Researcher: The target is a blue (type 1) copper domain-containing protein from Halobacteria.

Target sequence: MSNTLADLRTTRRAYLKAAGAVTLGLSVLAGCSARGAPDSPSGPLLASEPAYGDWFSGVDAYEGTFDMREQSSVTVTVGAKDRMGYFSFDPAAVAVSPGTTITWEWSGEGGGHDVVELDGRFSSGALADHAGHTFSHVFDDPGIYPYYCTPHRAMGMRGAVYVLA

Starting binder: EIKRVDEKNLILEVLVGKRRYRSQFHPDYNTPENRELFKEILNLARKGKMKQVELIFRKLRREYEKSKNPDKSPAGGFEVEELKEQ

Here is the predicted structure of the unmutated complex.
Amino acid sequence: MSNTLADLRTTRRAYLKAAGAVTLGLSVLAGCSARGAPDSPSGPLLASEPAYGDWFSGVDAYEGTFDMREQSSVTVTVGAKDRMGYFSFDPAAVAVSPGTTITWEWSGEGGGHDVVELDGRFSSGALADHAGHTFSHVFDDPGIYPYYCTPHRAMGMRGAVYVLA
Amino acid sequence: EIKRVDEKNLILEVLVGKRRYRSQFHPDYNTPENRELFKEILNLARKGKMKQVELIFRKLRREYEKSKNPDKSPAGGFEVEELKEQ
């Protein structure tokens, strides 16, 4: 998957270490996604998408399933920016190995959000709206786990976890 | 520009450029999740984020129109109409 817009994190977060001189461009960008900051997915997509049916119809944030099976933990942003505001999960779809912990981290934008799995296999509970709120779940069983934000489901705030070996 | 707000009945009417929109949840869909959605849209409108409001309304209208059964619509009974001129 090419990112023609460039990873927005590489330019905006250049200042995490020393001040932003050109030499610091090397070290500053090291504080962004390039030095193993796992907040934004930059890995490959699965070569073949699992059978989501119509789940991602109308979900603009869905660009394929990111293959995160090499990672023991994965972070998904709740309330990531989209063209309507902050009504998406980023990444929308991830593939993980059994035993992976996924942590949903709220951006604090877009009002109240939750994370609710379609068949009730997990839920983050009450709506939250502050930055830094988190919810974690460990995925042991293979399968597809579609989930959504209750108030924003119709706007396309939906995601999925695909667990496979 | 906000033209009408009725928070009790979840009605919001806005003008975006020359286009006027009215949203309304069917009374049977006055649910906690739809009240939260309404609150968020209203907040955007009050902050002057009218392009975002229009995009949301068009999205919800499109999702509603795809369903022949309002009970199974992704919009959950959220009706948005673009009002004709004047």

Modeller: All structures and binding changes here are computed predictions, not measurements.

Researcher: The first trial is K72E, at a binder loop lysine with no steady target contact. Does it make the predicted association less stable?

Modeller: No, predicted stability is about the same. Glu72 finds no partner either, which probably explains why reversing the charge matters little. The starting design stays.

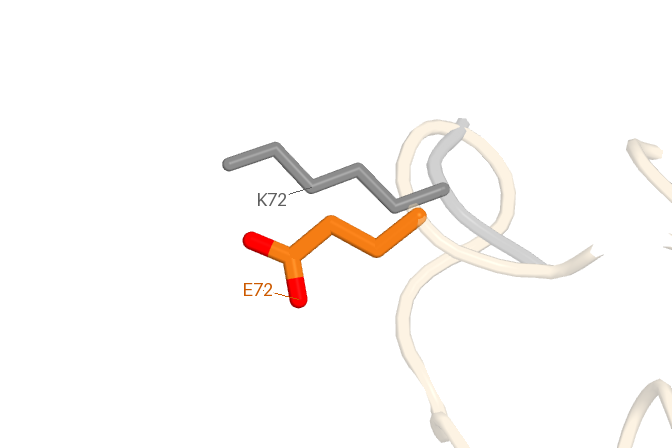
K72E, with the old side chain gray and the new one orange; target residues, blue in close-ups, are too distant to appear. Only one of the repeated predictions is pictured each time, with dashes for its possible hydrogen bonds; the text counts only contacts that most of the models share.

Researcher: In the binder, Glu33 rests on target Thr150 and Glu36 on Leu127 and Pro151, while Ile56 meets target Met84, Phe87 and Met155, and Leu60 meets Ala154 and Met155. Is E33T+E36P+I56L+L60N harmful or helpful?

Modeller: Very harmful in the prediction, so it is dropped. No reliable binding arrangement emerges. Proline may disturb the first helix, and polar asparagine may suit the hydrophobic patch poorly, but neither is tested alone.

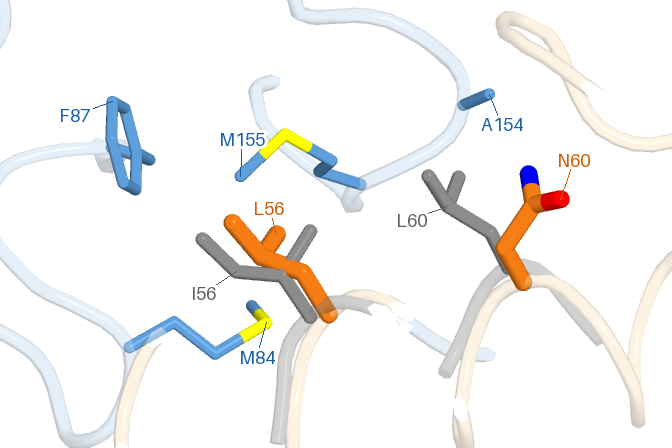
I56L and L60N overlaid on the earlier pose, with target Met84, Phe87, Ala154 and Met155.

Researcher: Binder Glu40, in the first helix, lies against target Gly111. Is E40Q predicted to improve on the best design so far?

Modeller: Yes, a predicted improvement, and it is kept. Gln40 hydrogen-bonds to target His152 and the backbone of Gly110. Its neutral amide can donate as well as accept hydrogen bonds, which likely suits these loops better than a carboxylate.

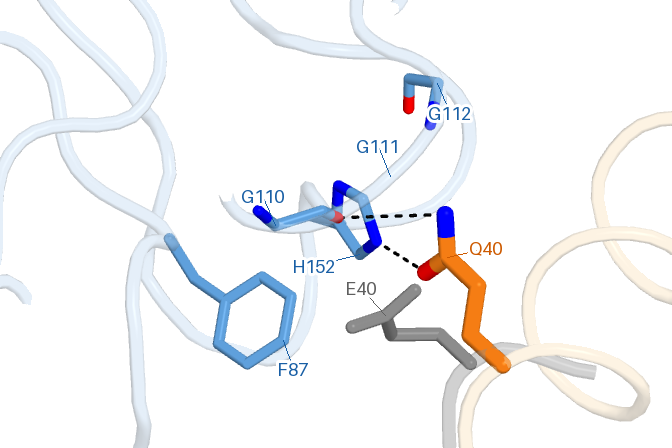
E40Q with target Phe87, Gly110, Gly111 and His152.

Researcher: Binder Pro74 grazes target Ala154, while Leu44, Ser73 and Lys84 have no lasting contact. Is L44M+S73N+P74A+K84E better, worse or the same?

Modeller: Better, as modelled, and all four carry forward. Of these, only Met44 reaches the target, brushing Met84 and Phe87. Elsewhere, binder Gln40 gains packing on target Phe87 and binder Lys59 a salt bridge with Asp60, though binder Glu36 leaves Leu127. The gain may be indirect, and no single mutation can claim it.

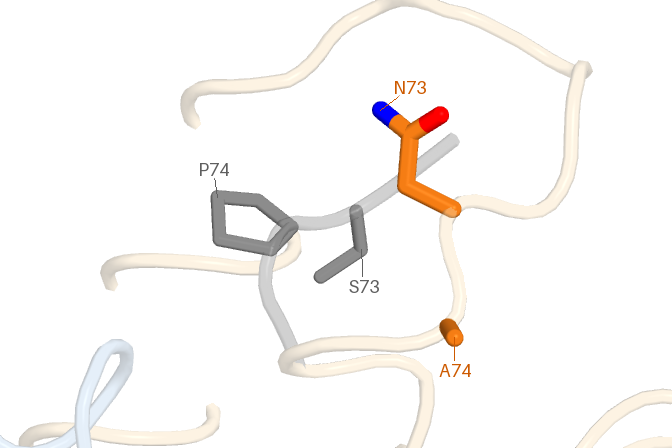
P74A and S73N, with the old binder overlaid on the new pose and no target residue close enough to draw.

Researcher: Binder Leu37, in the first helix, lightly touches target Pro151, His152 and Met155. Does L37A damage the interface?

Modeller: Yes, predicted binding suffers, so leucine stays. Ala37 sits against Pro151 alone, and binder Gln40 loses target Phe87. Leucine's bulk probably helps seat this helix, even through light contacts.

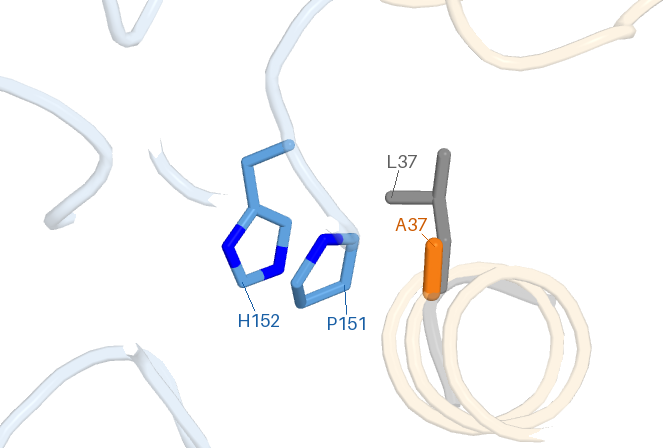
L37A with target Pro151 and His152, the old binder overlaid on the new pose.

Researcher: Binder Leu60, in the second helix, covers target Ala154 and Met155. What's the binding outcome of L60Y?

Modeller: No meaningful shift is predicted, and it is not adopted. Tyr60 covers the same pair, suggesting that a ring fits here but adds little.

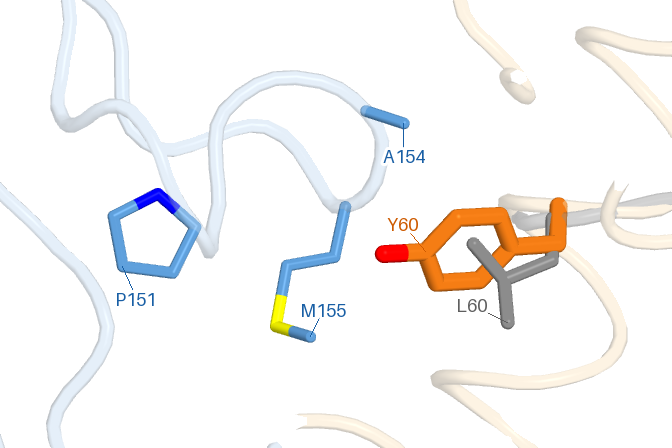
L60Y with target Pro151, Ala154 and Met155, the old binder overlaid on the new pose.

Researcher: Binder Lys59 hydrogen-bonds to the target's Gly58 backbone, pairs with Asp60 and lies along Met84 and Met155. Does K59H make the association less stable?

Modeller: Yes, the modelled association is less stable, so lysine stays. His59 keeps the methionine contacts and bonds to Met155's backbone, but loses the salt bridge and the Gly58 hydrogen bond. Shorter and mostly neutral, histidine probably cannot replace lysine's long chain and charged tip.

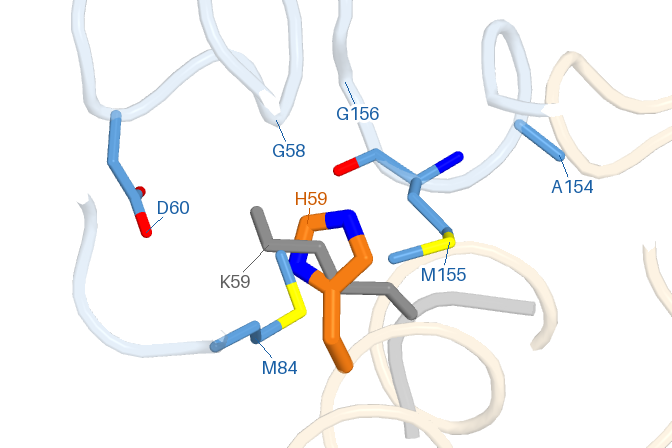
K59H with target Gly58, Asp60, Met84 and Met155.

Researcher: Binder Leu55 rests on target Arg83 and binder Gly76 skims Ala154, while Leu37 and Leu60 sit by target Met155. Is L37W+L55Q+L60F+G76I harmful or helpful?

Modeller: It is predicted to be very harmful and is discarded. The binder has no dependable placement. Tryptophan or isoleucine might crowd the interface; phenylalanine seems a less likely cause, since tyrosine is tolerated there.

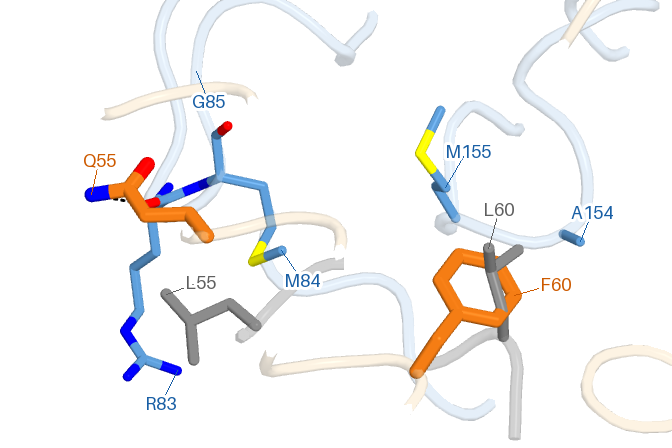
L60F and L55Q with target Arg83, Met84, Ala154 and Met155.

Researcher: Binder Gln52 leans on target Met84, Lys59 and Leu60 hold the contacts described, and Arg62 has no steady partner. Is Q52M+K59R+L60M+R62G an improvement?

Modeller: No, a large predicted step backward, and it is dropped. The pose shifts. Both new methionines keep their predecessors' contacts, while Arg59 retains target Gly58 and Asp60 but leaves Met84 and nears the like-charged Arg83. Glycine may loosen the helix, though these contacts do not single out a cause.

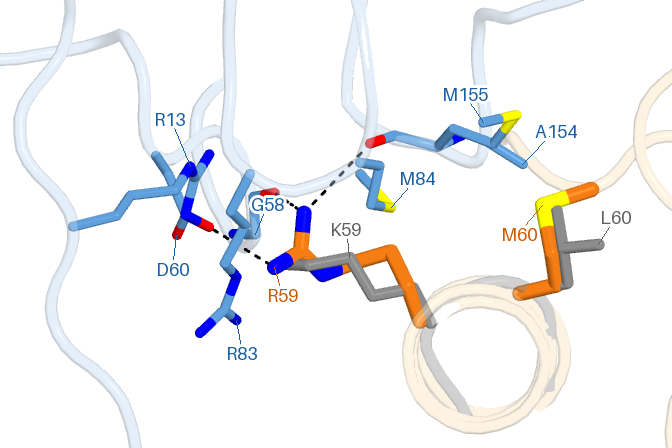
K59R and L60M with target Gly58, Asp60, Arg83, Met84 and Met155, the old binder overlaid on the new pose.

Researcher: K59T alone replaces the binder lysine that links target Gly58, Asp60 and both methionines. Better, worse or the same?

Modeller: Far worse in the prediction, so lysine stays. The complex has no trustworthy arrangement. Short, uncharged threonine presumably cannot span these partners, and its branching is less favorable in a helix.

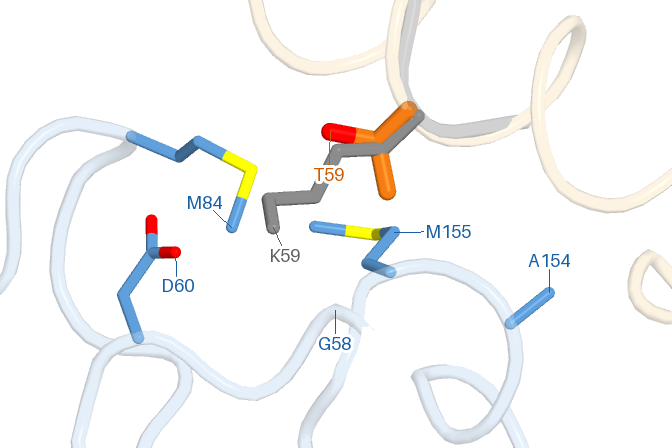
K59T overlaid on the earlier pose, with target Gly58, Asp60, Met84 and Met155.

Researcher: L37S+Q52N+K59A+L60F changes binder residues that together touch target Pro151, Met84, Asp60 and Met155, among others. Does it damage the interface?

Modeller: Yes, predicted binding suffers greatly, and it is rejected. Where the binder sits becomes uncertain. Shortening positions 37 and 59 hurts in single mutations, so both plausibly contribute.

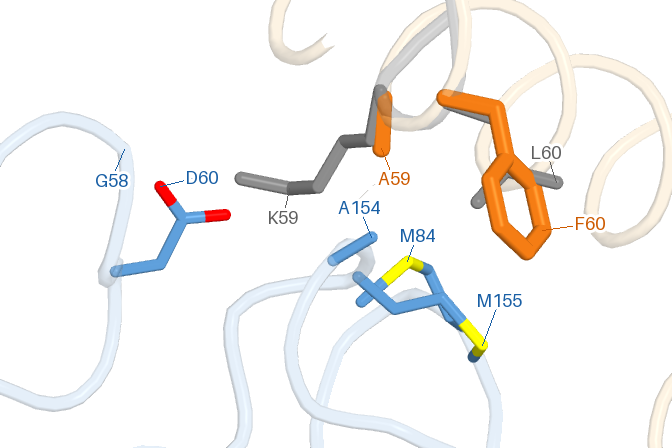
K59A and L60F overlaid on the earlier pose, with target Gly58, Asp60, Met84, Ala154 and Met155.

Researcher: Along the binder's second helix, Gln52 touches target Met84, Leu55 touches Arg83, Ile56 both methionines, and Glu63 touches Ala154 and salt-bridges to Arg158. What's the outcome of Q52I+L55W+I56V+E63V?

Modeller: A reduction in predicted binding, so none is kept. The pose moves. Trp55 spreads over target Asp82, Arg83, Met84 and Phe87, but Ile52 only brushes Met84, Val56 loses it, and Val63 cannot form the salt bridge. Binder Gln40 and Lys59 also lose their backbone hydrogen bonds to the target. Extra hydrophobic contact apparently fails to compensate.

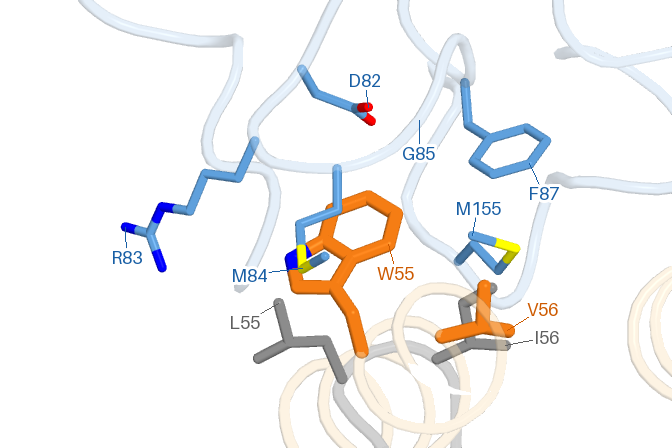
L55W and I56V with target Asp82, Arg83, Met84, Phe87 and Met155.

Researcher: Binder Leu15 and Ser23, in strands, and Tyr29 and Lys72, in loops, make no steady target contact. Does L15R+S23I+Y29Q+K72E make the association less stable?

Modeller: No, the predicted association becomes more stable, and all four are kept. Only Glu72 approaches the target, near the like-charged Asp54. Binder Ala75 and Phe78 gain contacts with target Arg153 and Ala154 respectively, while binder Gln40 loses Phe87. The mutated residues' own contacts do not explain the gain.

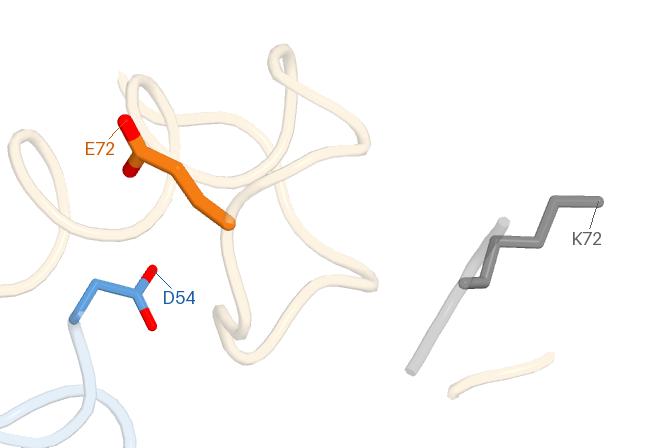
K72E with target Asp54, the old binder overlaid on the new pose.

Researcher: Binder Ala75, in a loop, sits against target Arg153 and Ala154. Is A75P harmful or helpful?

Modeller: Neither; it is predicted to be roughly neutral, and alanine stays. Pro75 keeps only Arg153, suggesting that the Ala154 contact is dispensable here.

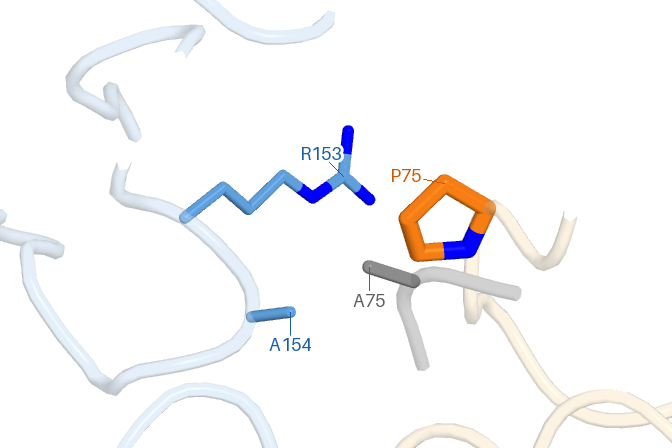
A75P with target Arg153 and Ala154.

Researcher: Binder Phe25, in a strand, has no regular target contact. Is F25V an improvement on the best design so far?

Modeller: Yes, a predicted improvement, and it is kept. Val25 makes no steady contact either. Binder Gln40 regains target Phe87, Lys59 moves away from target Arg83, and Phe78 leaves target Ala154. The smaller side chain may act indirectly, through the binder's own packing.

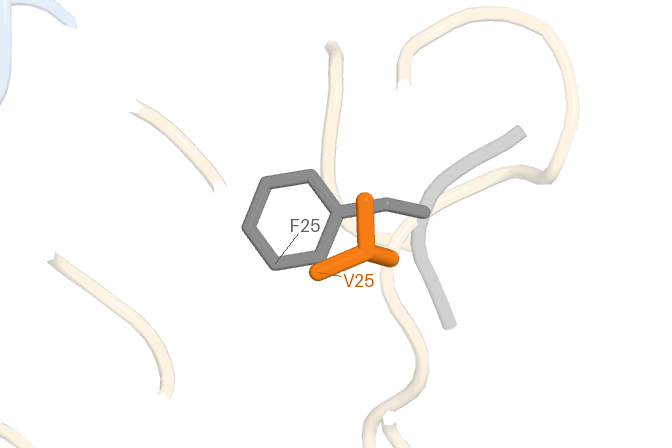
F25V, with no target residue close enough to draw.

Researcher: Which design is best overall, and what does this target want?

Modeller: The best carries E40Q, L44M+S73N+P74A+K84E, L15R+S23I+Y29Q+K72E and F25V. It is predicted to bind far better than the start, with a confidently modelled interface.

Final binder: EIKRVDEKNLILEVRVGKRRYRIQVHPDQNTPENRELFKQILNMARKGKMKQVELIFRKLRREYEKSKNPDENAAGGFEVEELEEQ

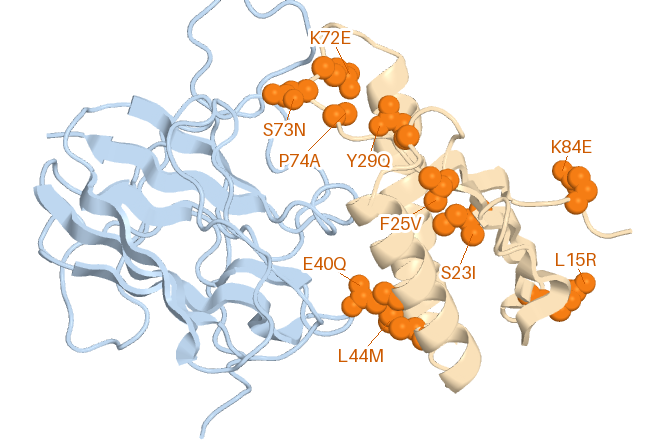
The final complex, with the target pale blue, the binder pale orange and side chains that differ from the start as orange spheres.

Modeller: The predictions favor two binder helices covering the target's hydrophobic Met84, Phe87, Ala154 and Met155, secured by polar contacts. On the binder, they favor glutamine at 40 for target Gly110 and His152, and lysine at 59 for target Gly58, Asp60 and both methionines. Leucine suits 37, and either leucine or tyrosine suits 60. Binder Gln52, Leu55 and Ile56 against target Met84, and Glu63 paired with target Arg158, also look worth keeping, though they are only changed in groups.

Avoid shortening binder residues 37 or 59, and be wary of replacing several interface residues together. Positions away from the target can also improve predicted binding, for reasons the contacts leave unclear.